Reading a nanobody interface with a DUF721 protein

Target, a DUF721 domain-containing protein from an Acidimicrobiales bacterium: MTRRRQPYDGPKRIQGGVERVMKHLHAPKVDVVQALFADWEGCVGELIAAHSRPVGVADGTLSIEVDEAAWASELAWMSGELIERISTRLDTNEINEISVKLTR

Starting nanobody: QVQLVESGGGLVQAGGSLRLSCAASGRTSGIDEMGWFRQAPGKEREFVAVVFWDDGSADYAHSVKGRFTISRDNAKNTVYLQMNSLKPEDTAVYYCAVLANVNGELSNPYWGQGTQVTVSS

Computed backbone of the complex, before any changes:
Amino acid sequence: MTRRRQPYDGPKRIQGGVERVMKHLHAPKVDVVQALFADWEGCVGELIAAHSRPVGVADGTLSIEVDEAAWASELAWMSGELIERISTRLDTNEINEISVKLTR
Amino acid sequence: QVQLVESGGGLVQAGGSLRLSCAASGRTSGIDEMGWFRQAPGKEREFVAVVFWDDGSADYAHSVKGRFTISRDNAKNTVYLQMNSLKPEDTAVYYCAVLANVNGELSNPYWGQGTQVTVSS
């Protein structure tokens, strides 16, 4: 497993869009897994998406696979930011934790 | 569950030094990384320094490199932050954090309660 040596200066926070309160009241429930898979790059940005993929959501935990150990550390450290970004984009509160592992 | 207890914060004049400590207790097996973050009023929490638990290597935010040194004591599950040449811009609440590896998976970090550092001009 390759040791991370970079400054921890991850992606800048993306401000969310318009509040979707009325959507919750009048729309069908969003399938979080389907939405994540359909728009992973939109949720996490080009750089993160190039090195990662979502696996699924279970018991409030979003599981992510990455292609390098340094990215596992990076995403774990920014997990709060990722949760906020994803929750805002998908208008959901179903994701509360991130779990990251290296593929293979 | 991991509990983190920070200490060593306080008020210091610019140019001075402080040493922060953070002890981890509870389920401390699998510590991968421990580090320090800081949050000034009205700002986002930002990375300061991290130490890798296996070999003691470290990384730093650009703004503190050369002035701050992070170190660890594996036997005590404790991380330290030596802060030298302090500037008023270093004024913030400093949070200790730990990242654990459980069966090859890294999850959300555990965070301490924070300790205040105030650097007067």

The site combines a target helix bearing Ala72, Ser73, Ala76 and Trp77 with a strand running from Glu97 to Lys101. Several binder side chains surround the target's Trp77, while CDR3 forms backbone hydrogen bonds with the strand. Numbering is sequential along each chain, with no antibody scheme, and all mutations are in the binder. Structures and binding effects alike are computed estimates, untested by experiment. The working design is the best so far, initially the starting nanobody.

Problem. Were the binder to carry L106F/N108V, how would it fare against the working design?

Solution. Likely far worse. Binder Leu106 rests against target Ala72 and Ala76, and binder Asn108 hydrogen-bonds to the backbone of target Ile98. The variant cannot be placed reliably. Valine lacks asparagine's hydrogen-bonding amide, and phenylalanine may fit differently, so either could be responsible.

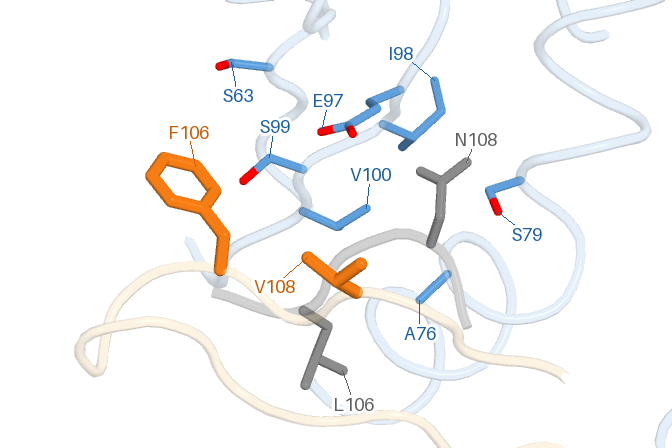
L106F/N108V overlaid on the earlier pose near target Ala76 and Ile98, with old side chains gray, new ones orange and target residues blue. The close-ups each come from a single predicted structure, whose polar contacts are dashed; the text follows the consensus of the predictions, so the two can differ.

Problem. If the binder carried D55N/L99Y, would binding get stronger?

Solution. No, it is predicted to weaken greatly. Binder Asp55 has no lasting contact, whereas Leu99 meets the target's Ala76 and Trp77. No dependable complex emerges, perhaps because tyrosine crowds the helix.

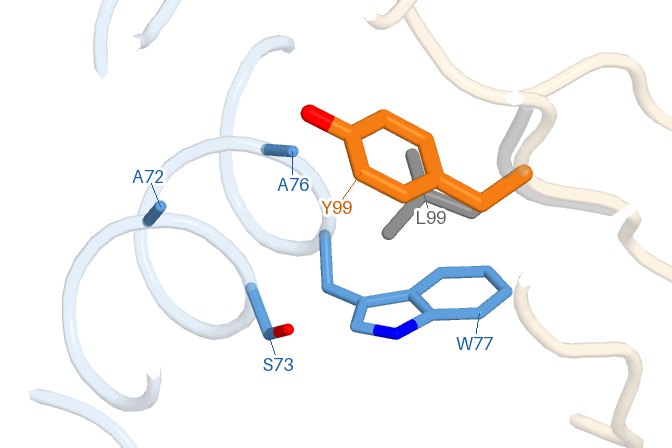
L99Y on the earlier pose, beside target Ala76 and Trp77.

Problem. Does D59E/L106S weaken binding?

Solution. Yes, severely in the prediction. Binder Asp59 touches target Arg5, and glutamate keeps its charge. The variant's placement is uncertain, but serine's inability to cover the target's Ala72 and Ala76 as leucine does seems the likelier cause.

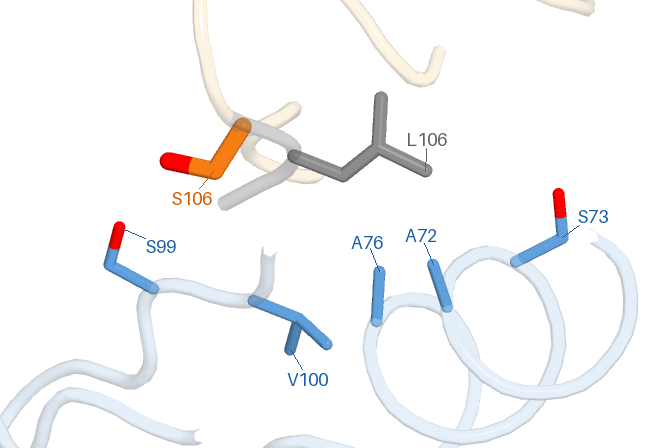
L106S on the earlier pose, beside target Ala72 and Ala76.

Problem. Does the L106Y/S107G variant bind more tightly than the working design?

Solution. Yes, tighter binding is predicted, and both mutations are kept. Binder Tyr106 preserves leucine's contacts, including the backbone bond to target Val100, and also reaches target Ser73. Binder Gly107 only grazes the target, as serine does, but may let the loop bend more freely. The binder shifts: its Leu99 gains target Ser73, while its Val50 and Phe52 leave target Trp77 and Arg4, respectively. Neither mutation can be credited alone.

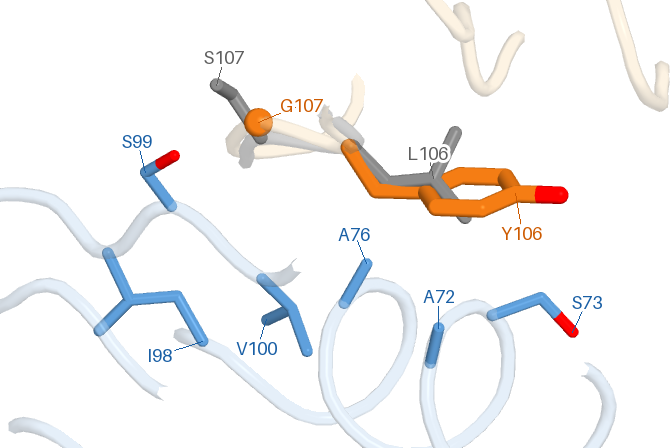
L106Y/S107G beside target Ala72, Ser73, Ala76 and Ile98.

Problem. How would a binder carrying L99K/P109S fare?

Solution. Likely far worse than the working design. Binder Leu99 and Pro109 both lie against target Ala76 and Trp77. The variant finds no convincing fit, plausibly because charged and polar groups suit this nonpolar patch poorly.

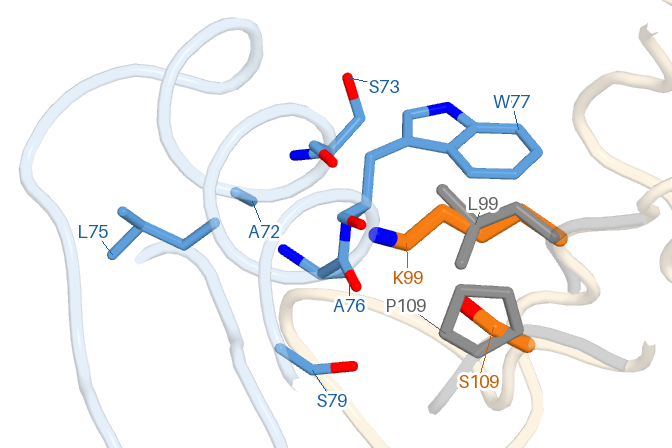
L99K/P109S on the earlier pose, beside target Ala76 and Trp77.

Problem. Would E33D/A97V make binding stronger?

Solution. No, much weaker binding is expected. Binder Glu33 hydrogen-bonds to target Ser73 and Trp77, and binder Ala97 touches that tryptophan. The new arrangement is unresolved, but aspartate may fall short of those partners, and valine may crowd the ring.

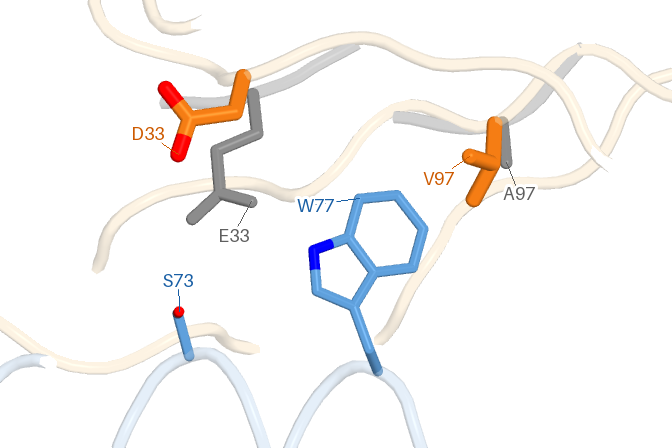
E33D/A97V on the earlier pose, beside target Ser73 and Trp77.

Problem. Does N101L/E105A weaken binding?

Solution. No, it strengthens predicted binding, and both mutations join the working design. Binder position 101 has no persistent contact before or after, and Ala105 leans on the target's Lys101 just as glutamate does. The contacts do not explain the gain.

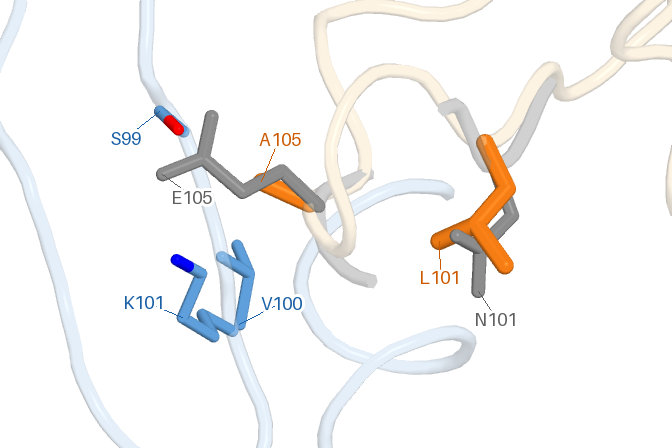
N101L/E105A with target Ser99, Val100 and Lys101.

Problem. Does the E33P/G104E variant bind more tightly?

Solution. No, far less tightly as modelled, and with no trustworthy orientation. Proline cannot reproduce binder Glu33's hydrogen bonds to target Ser73 and Trp77. Binder Gly104 only brushes target Val100 and Lys101, though replacing it could strain the loop.

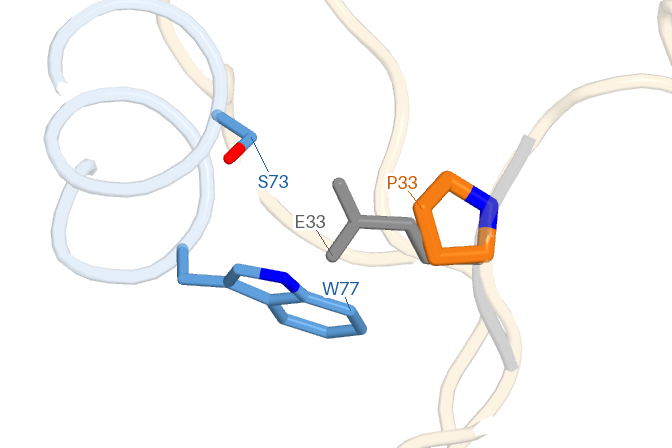
E33P on the earlier pose, beside target Ser73 and Trp77.

Problem. Were the binder to carry A100F/Y106L, how would it fare?

Solution. Likely better, and this becomes the working design. Restored binder Leu106 holds target Ala72, Ala76 and Val100. Binder positions 99 and 106 lose target Ser73, while binder Val50 regains target Trp77. Binder Phe100, like the alanine it replaces, makes no stable contact, so any contribution is probably indirect.

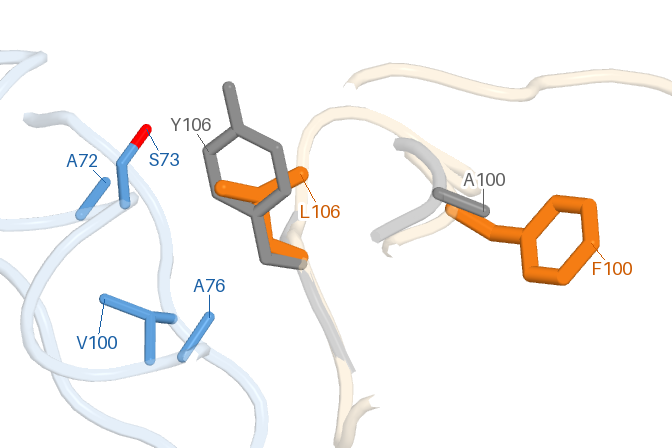
A100F/Y106L with target Ala72, Ser73, Ala76 and Val100.

Problem. If the binder carried L106Y/G107A, would binding get stronger?

Solution. No, it is predicted to weaken sharply. The binder shifts, and its positions 99 and 106 reach target Ser73 again, so added contact is no guarantee of improvement. Binder Ala107, like glycine, skims target Ala76 and Ile98. Since tyrosine features in an earlier gain alongside glycine, lost backbone freedom at 107 is a reasonable suspect.

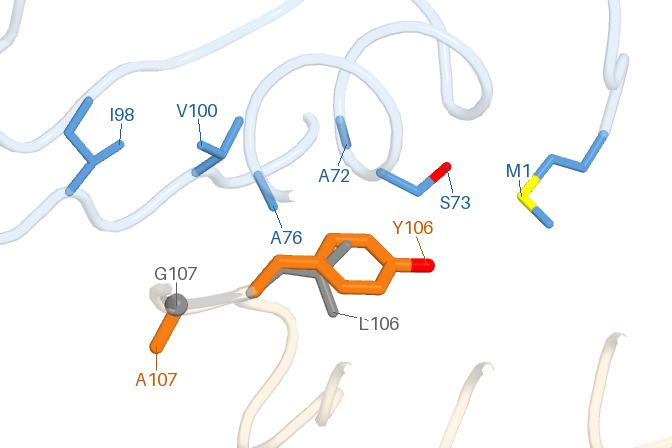
L106Y/G107A beside target Ser73, Ala76 and Ile98.

Problem. Does A97V/L106W weaken binding?

Solution. Yes, the computed loss is large. Binder Ala97 adjoins target Trp77, and binder Leu106 covers target Ala72 and Ala76. Enlarging both may overfill the space around the helix, although no reliable structure shows this.

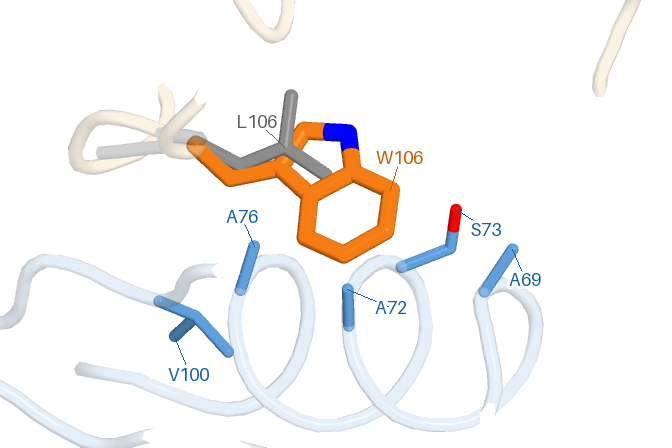
L106W on the earlier pose, beside target Ala72 and Ala76.

Problem. Does the L99F/P109I variant bind more tightly than the working design?

Solution. No, predicted binding is far weaker, and the geometry is unclear. Both replacements remain nonpolar, suggesting that target Ala76 and Trp77 need the shape of leucine or proline as well as hydrophobicity.

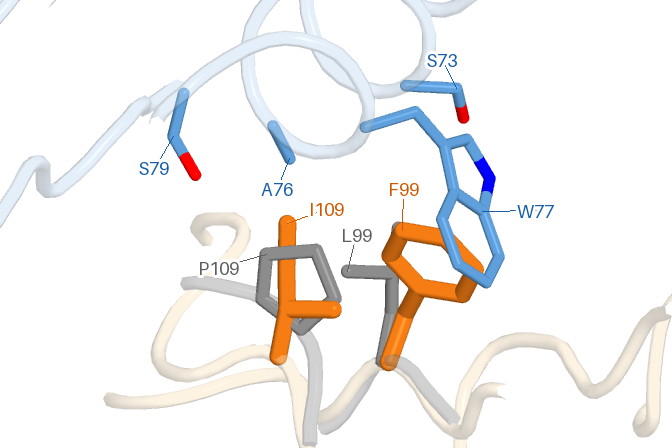
L99F/P109I on the earlier pose, beside target Ala76 and Trp77.

Problem. How would a design with G35L/V50W fare?

Solution. Likely far worse. Binder Gly35 lies just within reach of target Trp77, and binder Val50 presses against it. No clear binding mode appears, possibly because the larger side chains fill the space the target's ring needs.

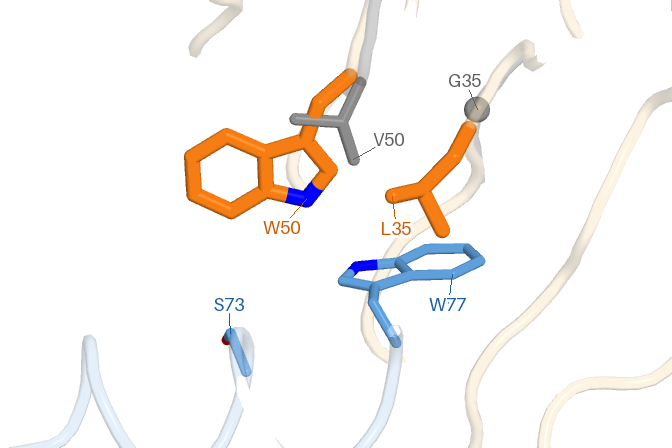
G35L/V50W on the earlier pose, beside target Ser73 and Trp77.

Problem. Would G107S/N108K strengthen binding?

Solution. No, it is expected to weaken greatly. Binder Lys108 gains a salt bridge with target Glu97 but loses asparagine's hydrogen bond to the backbone of target Ile98. Binder Ser107 keeps glycine's faint contacts. The charge pair may not repay the lost bond, a stiffer loop, or both.

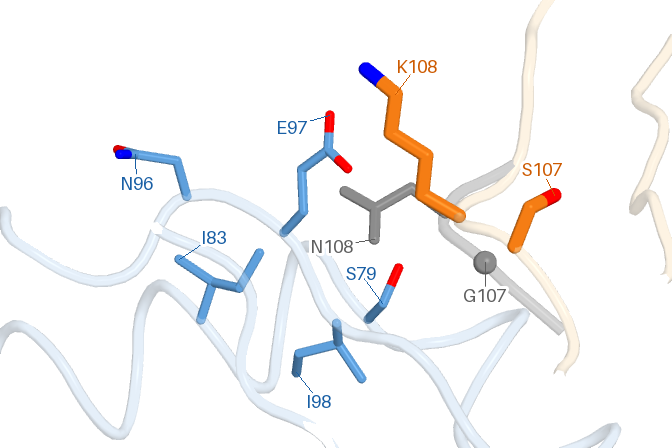
G107S/N108K beside target Glu97 and Ile98.

Problem. Does L99A/A105R weaken binding?

Solution. Yes, drastically in the model, which settles on no firm placement. Shortening binder Leu99 could leave a gap at target Ala76 and Trp77. Binder Ala105 lightly touches target Lys101, whose charge might repel arginine.

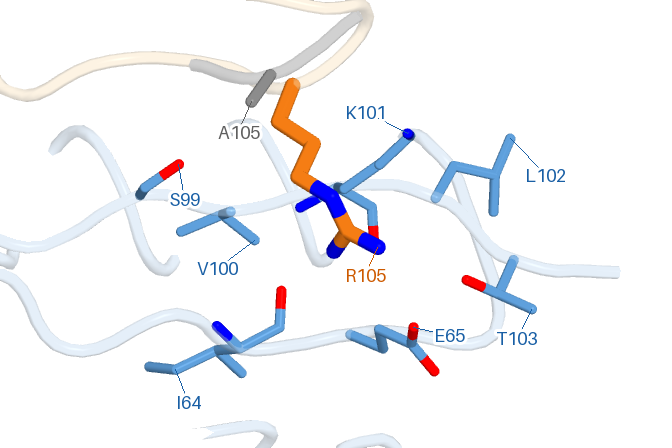
A105R on the earlier pose, near target Ser99, Val100 and Lys101.

Problem. Does the L99V/N108V variant bind more tightly?

Solution. No, much less tightly by prediction, with its position in doubt. Valine at binder position 99 may not reach target Ala76 and Trp77 as leucine does, and at 108 it removes a polar group beside target Glu97 and Ile98.

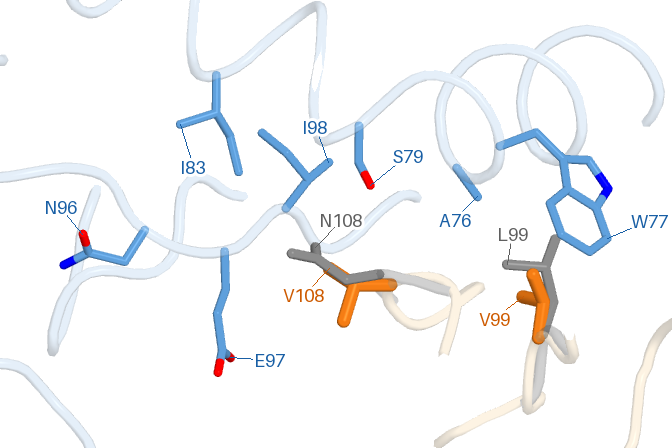
L99V/N108V on the earlier pose, near target Trp77, Glu97 and Ile98.

The best design carries A100F/N101L/E105A/S107G and is predicted to bind far better than the start, with a confidently modelled interface: QVQLVESGGGLVQAGGSLRLSCAASGRTSGIDEMGWFRQAPGKEREFVAVVFWDDGSADYAHSVKGRFTISRDNAKNTVYLQMNSLKPEDTAVYYCAVLFLVNGALGNPYWGQGTQVTVSS

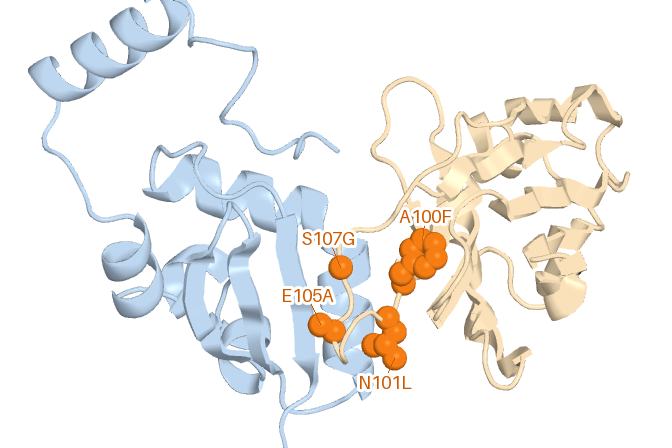
The final complex, with the target pale blue, the binder pale orange and side chains changed from the start as orange spheres.

The predictions favor a binder that cradles target Trp77 with snug, nonpolar side chains, namely its own Phe37, Val50, Ala97, Leu99 and Pro109, while its Glu33 hydrogen-bonds to target Ser73 and Trp77. In CDR3 they favor Leu106, covering the target's helix alanines and pairing with its Val100 backbone, and polar Asn108, bonding to the target's Ile98 backbone. Flexible Gly107, small Ala105 and hydrophobic Phe100 and Leu101 in the binder accompany gains, though paired mutations leave individual contributions uncertain. With that same caveat, the predictions argue against adding bulk around target Trp77, resizing or charging binder Leu99, and replacing the hydrogen-bonding residues at binder positions 33 and 108.